User: What do we start with, and how does the binder sit on its target?

Target, a hemerythrin-like domain-containing protein from Archangium: MDPIELLTRQHEEAEALFQRVAVASGDEKTHLFRRLAYLLTLHTQLEERFFYPEVKLAETSDLIQHSYDDHAEAKALISQLLHLEVGDMQFEPALISLRESVEAHVAEERSVLFPQVRRLLSAEHLLRLGHELERGVNELTQPGALPAVSHDSQLGAI

Starting 70-residue minibinder: SDLLELGIAYYFLARDDPDNAEEYIERFIKVLLKVDEDSEDAEELRNHFEVLKEKFGEDKVMEIFERLRR

The predicted pose of the binder on its target:
Amino acid sequence: MDPIELLTRQHEEAEALFQRVAVASGDEKTHLFRRLAYLLTLHTQLEERFFYPEVKLAETSDLIQHSYDDHAEAKALISQLLHLEVGDMQFEPALISLRESVEAHVAEERSVLFPQVRRLLSAEHLLRLGHELERGVNELTQPGALPAVSHDSQLGAI
Amino acid sequence: SDLLELGIAYYFLARDDPDNAEEYIERFIKVLLKVDEDSEDAEELRNHFEVLKEKFGEDKVMEIFERLRR
């Protein structure tokens, strides 16, 4: 799969979950937020371990540093929200802050970073990166499983 | 499942912030101890737990586990 298409689908899945969390209540809201927290933390792991290192160039370096900073902000808000009951008065303001932070980050990636990546990397390099991201998803979701064919053992060693 | 996803979220948070991971590891272990130990979810969380032991040191992680199990 194209690496940018893979990441964009994850962005779209997260946005759908933000909407579902926003309108849910009680136990359903808790369950949906935990699923959202899982998807967001998986997504940041995938980007930080497999995508950003491959696309960090002189031209993208500042954007990628900003992306790491955005991820740190989002993860802090995820941690805060996981410590709150959904009925806590602070849950909704924190959820809104998380959503705004993620949406701004996603918009920057889709409008600035991803177009630069397509311009700067060859089609062959993008194809290889897409295969690495697919492998990365499998490794991140199935830790301890032996990879069938792998030349990158970052996930398998961790 | 809901507990599985919570546990995995804490697992990823621990890996993303290794210098401050102890709190996330504690929270992961609390989830591991709550899940039905005979479930597929528990088996998956135990696989994640093995990775945490390898990455952060088995003795350190097991000390936290034994403290929380008591």

Expert: The binder's first helix lies along the target's helical surface, with F12 against target Y38, T41, L42, Q45 and L140. Its second helix reaches target S79 and H83, and its third touches loop residue P143. All structures and binding outcomes here are predictions, with no affinity measurements behind them.

User: What happens with Y10->M and E54->N?

Expert: Predicted affinity decreases sharply. In helix 1, methionine keeps tyrosine's contact with target L82, while position 54 in helix 3 stays off the interface. Helix 2 even gains contacts, so the interface offers little explanation.

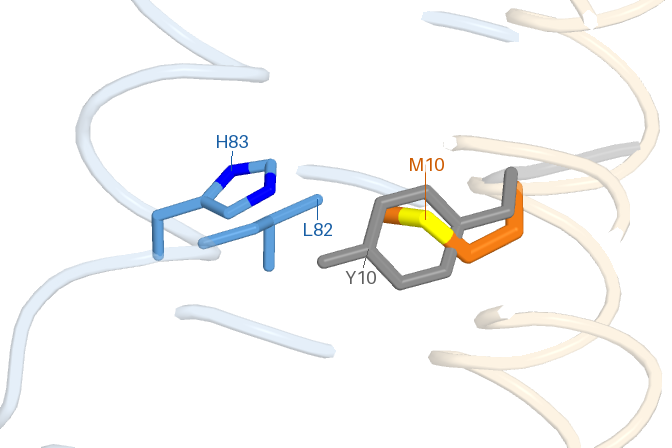
Y10->M near target L82 and H83, with the old side chain gray, the new one orange and target residues blue. Each close-up shows one of several predicted models, with close polar atoms joined by dashes; the text goes by what most predictions agree on, which may be fewer bonds.

User: And R27->E, in helix 2?

Expert: This variant ranks far lower. Arginine rests against target H83 and hydrogen-bonds to it, whereas glutamate only rests there. Losing that bond may hurt in this setting.

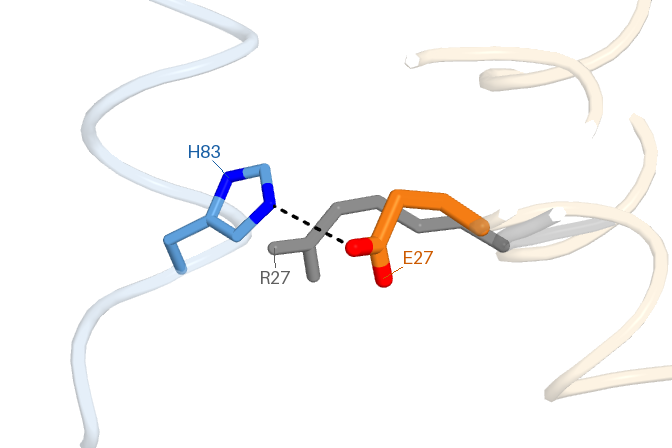
R27->E beside target H83.

User: What about L6->W with N47->L?

Expert: It is predicted to bind much more weakly, with no reliable placement. L6 in helix 1 fits against target R34 and L82, where tryptophan may be too bulky. N47 in helix 3 only grazes target P143, but either mutation could contribute.

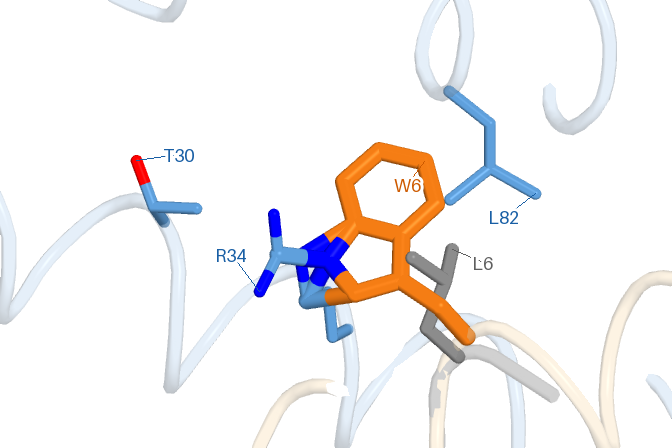
L6->W with target T30, R34 and L82.

User: How do E5->Q and F12->L fare?

Expert: Predicted affinity is lower. Neutral glutamine gives up E5's salt bridge to target R35, and the smaller leucine no longer reaches target Y38. Other helix 1 contacts also disappear, and new polar ones apparently cannot compensate.

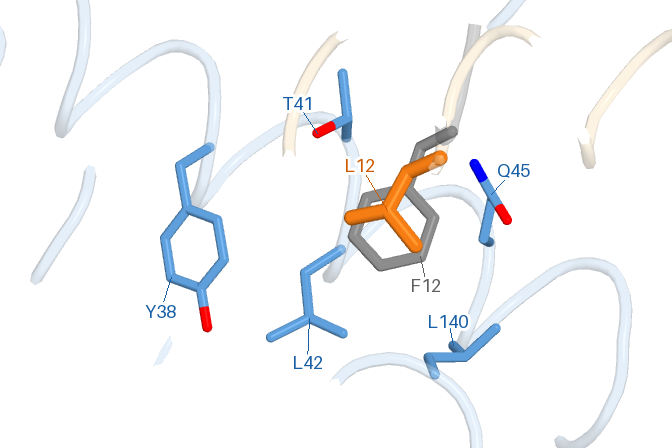
F12->L among target Y38, T41, L42, Q45 and L140.

User: Next, Y11->Q, F12->Y and R15->P?

Expert: The variant ranks about the same, and the pose shifts. Tyrosine leaves target Y38, T41 and L42 but hydrogen-bonds to the backbone of L140. Q11 makes no lasting contact, and P15 removes a positive charge near target R49. Gains and losses may cancel; the starting design remains the current lead.

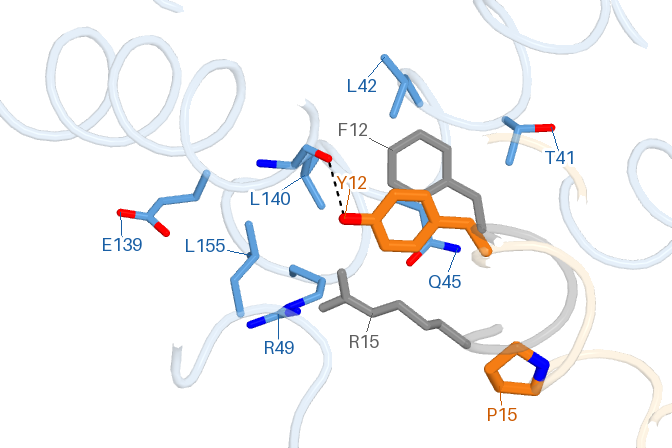
F12->Y and R15->P with target T41, L42, Q45, R49, E139, L140 and L155.

User: What do A9->T and L13->E do?

Expert: Predicted affinity falls steeply, and the binder's placement becomes uncertain. In helix 1, A9 sits against target A37, and L13 against T41 and K75. A branched side chain may crowd the first spot, or a charge may be costly to bury in the second.

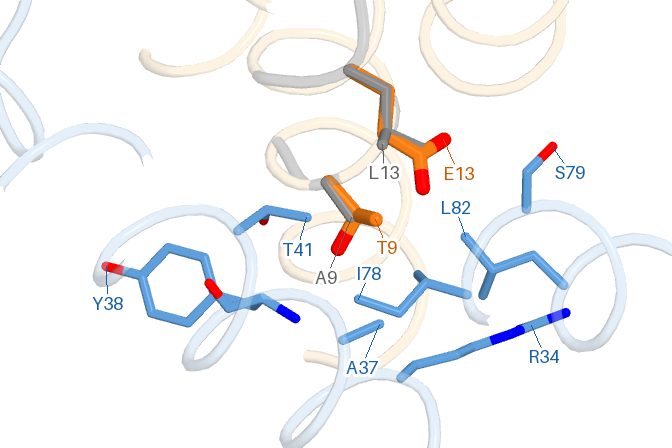
L13->E and A9->T, overlaid on the earlier pose, with target R34, A37, Y38, T41, I78, S79 and L82.

User: And E5->N alone?

Expert: It ranks far lower, without a dependable pose. E5 lies against target R35 and Y38. Asparagine is shorter and uncharged, so it probably forfeits the charge pairing with R35.

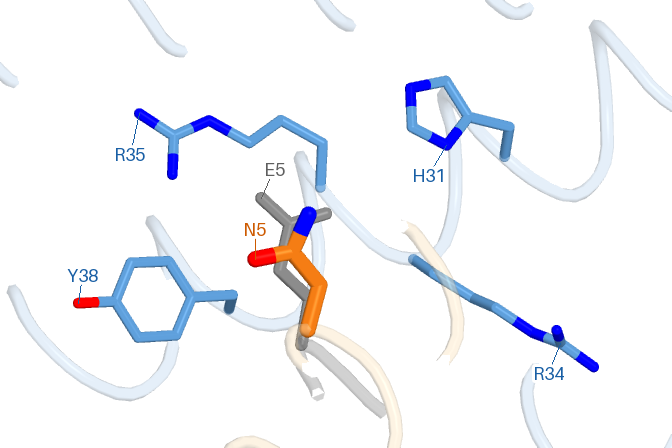
E5->N with target H31, R34, R35 and Y38.

User: What about R15->Q?

Expert: This variant is predicted to bind more tightly and becomes the current lead. Arginine holds a positive charge near target R49, while neutral glutamine merely brushes target Q45. Relief from repulsion is the likely benefit.

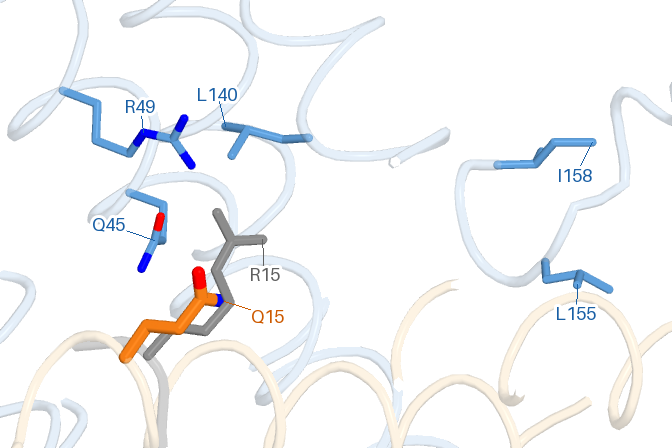
R15->Q with target Q45, R49, L140, L155 and I158.

User: Then D2->S with F49->L?

Expert: Predicted affinity increases, and both mutations carry forward. At the start of helix 1, serine trades aspartate's salt bridge with target R34 for hydrogen bonds to H31 and R34. Binder position 49, in helix 3, stays off the interface. Their separate effects are unknown.

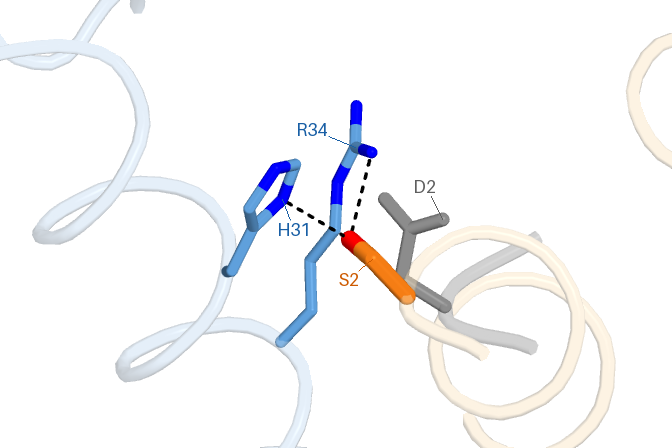
D2->S beside target H31 and R34.

User: How about L6->I, D16->E and Y24->V?

Expert: Predicted affinity is much lower, and no trustworthy pose emerges. Isoleucine reshapes the side chain facing target R34 and L82, glutamate lengthens an acid near target K75 and E48, and valine cannot make Y24's hydrogen bond to target S79. Any could be responsible.

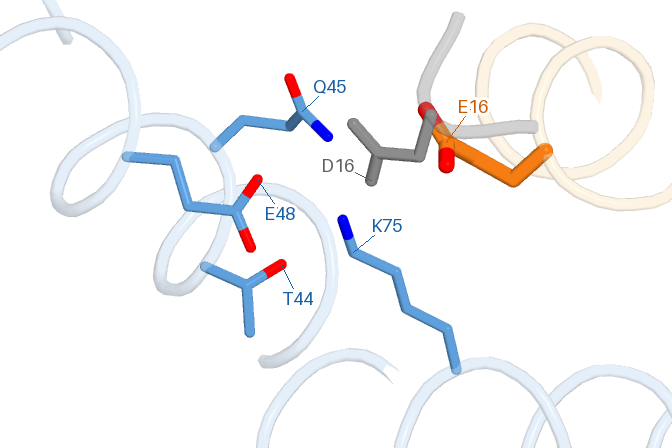
D16->E with target T44, Q45, E48 and K75.

User: And D16->S, E23->H and R27->E?

Expert: The variant ranks higher and becomes the current lead. S16 still touches target K75, giving up that salt bridge and a hydrogen bond to Q45, but removing a negative charge near target E48. In helix 2, H23 both hydrogen-bonds to and leans against target H83, which E27 and Y10 also touch.

R27->E alone ranks far lower, so context seems to matter. Perhaps glutamate suits position 27 once the neighboring acid at 23 is gone.

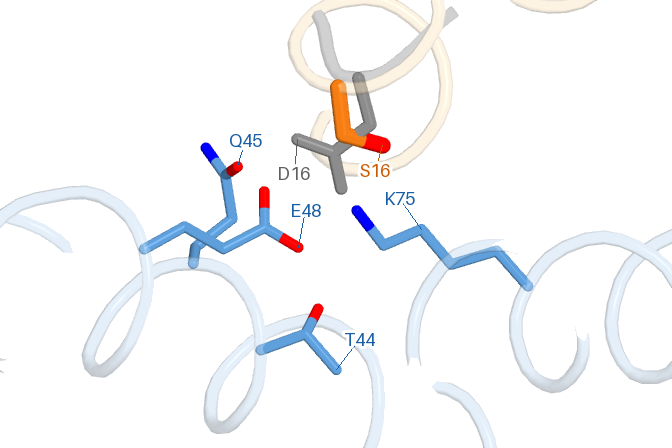
D16->S with target T44, Q45, E48 and K75.

User: What does E5->D do?

Expert: Predicted affinity is essentially unchanged, so E5 stays. Aspartate keeps the salt bridge to target R35 and the contact with Y38, and also touches R34. Set beside the asparagine variant, this suggests charge matters more than length.

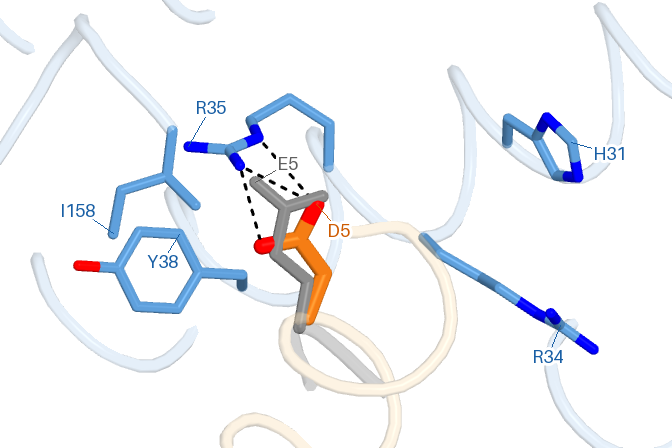
E5->D with target H31, R34, R35, Y38 and I158.

User: And Q15->L?

Expert: It ranks level with the current lead, which keeps Q15. Either side chain only skims target Q45, consistent with the earlier gain coming from removing arginine.

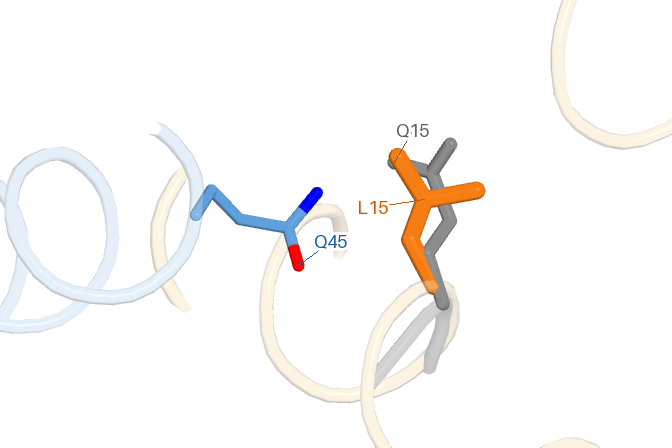
Q15->L beside target Q45.

User: What of S2->Y, E5->D and F12->L?

Expert: This variant is predicted to bind far more weakly. Tyrosine loses serine's hydrogen bond to target R34, and neither D5 nor L12 touches target Y38. Binder Y24 also loses its bond to target S79. Since E5->D alone is tolerated, suspicion falls on the other mutations or the combination.

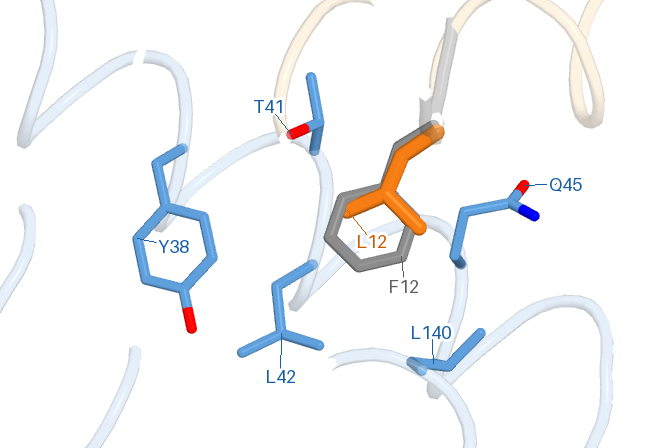
F12->L with target Y38, T41, L42, Q45 and L140.

User: How does Y10->P fare?

Expert: Predicted affinity drops greatly, leaving the pose unresolved. Proline removes the ring lying against target L82 and H83 and, lacking a backbone NH, probably disrupts the middle of helix 1.

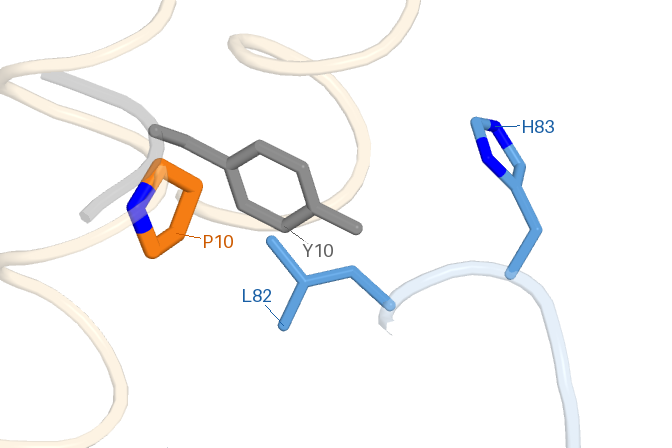
Y10->P near target L82 and H83.

User: And S2->D with H48->I?

Expert: The variant ranks lower. Aspartate restores the salt bridge to target R34, but isoleucine in helix 3 loses histidine's contact with target P143, and Y10 slips off target H83. The salt bridge seems insufficient to offset these changes.

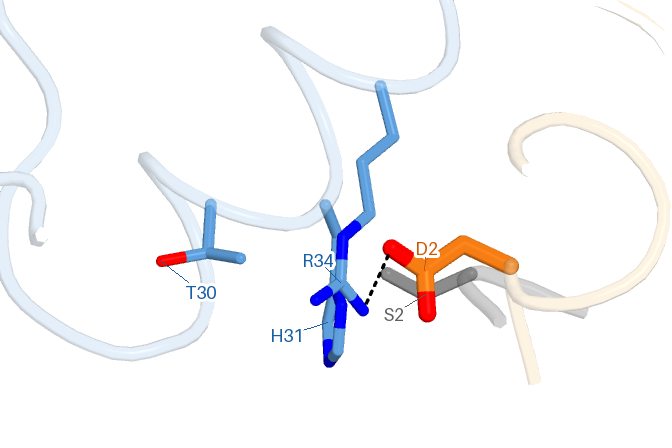
S2->D with target T30, H31 and R34.

User: What about A9->T, Y10->L and E27->V?

Expert: Predicted affinity is far lower, with no convincing placement. Threonine adds bulk opposite target A37, while leucine and valine replace side chains that touch target H83. Crowding or lost coverage could each explain it.

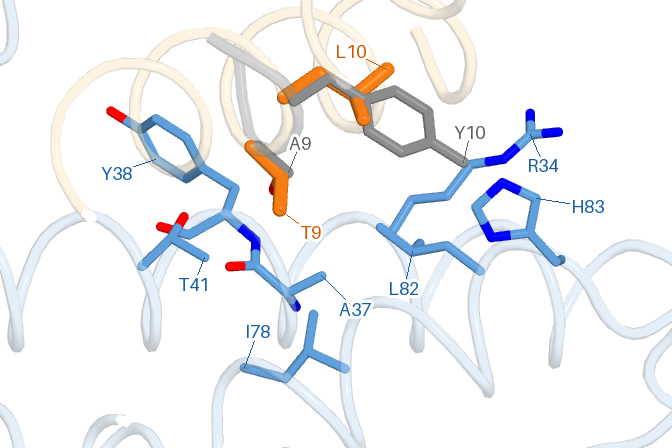
A9->T and Y10->L, overlaid on the earlier pose, with target R34, A37, Y38, T41, I78, L82 and H83.

User: And A9->Y with L13->D?

Expert: It is predicted to bind much more weakly, and its pose is unreliable. A large ring replaces the methyl facing target A37, and a short acid replaces the leucine against target T41 and K75. Both plausibly spoil a close, nonpolar fit.

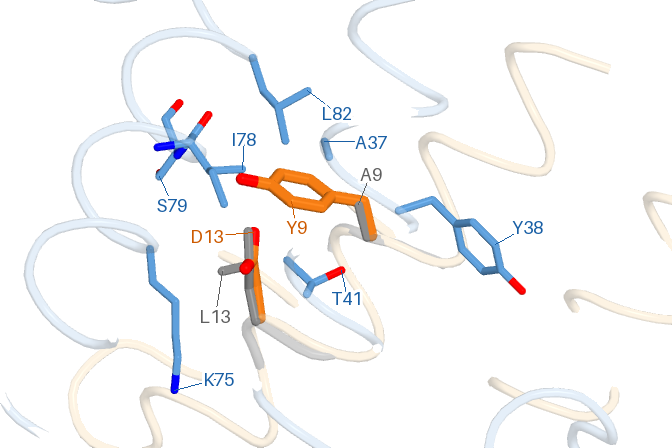
A9->Y and L13->D, overlaid on the earlier pose, with target A37, Y38, T41, K75, I78, S79 and L82.

User: Which design comes out best?

Expert: The one carrying D2->S, R15->Q, D16->S, E23->H, R27->E and F49->L. It ranks far higher than the start, and its interface is modelled with confidence.

Final sequence: SSLLELGIAYYFLAQSDPDNAEHYIEEFIKVLLKVDEDSEDAEELRNHLEVLKEKFGEDKVMEIFERLRR

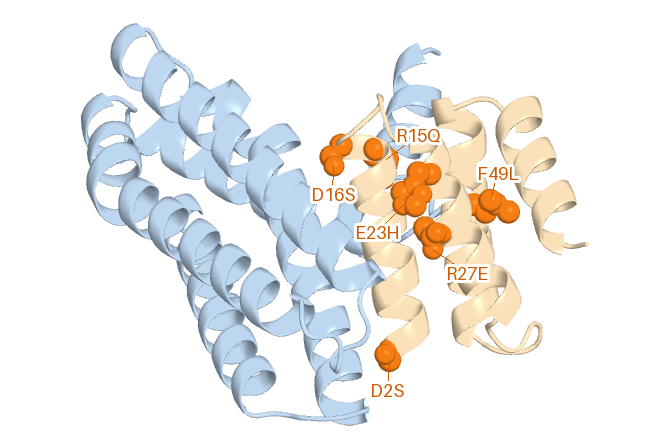
The final complex, with the target pale blue, the binder pale orange and side chains that differ from the start as orange spheres.

User: So what does this target want from a binder?

Expert: The predictions favor an intact first helix with a largely nonpolar face: L6 against target R34 and L82, I8 against Y38, a small A9 opposite A37, Y10 over L82 and H83, aromatic F12 between Y38 and L140, and L13 against T41 and K75.

Around that face, they favor an acid at binder position 5 for target R35 and a neutral residue at 15. Serines at 2 and 16, and H23 with E27 around target H83, are favored only as parts of combinations. Y24 at target S79 and H48 at target P143 complete the modelled interface.

They argue against an uncharged position 5, arginine at 15, proline at 10 and glutamates at both 23 and 27. Extra bulk at 6 or 9, leucine at 12 and acids at 13 also look unfavorable, though that evidence comes only from combined mutations.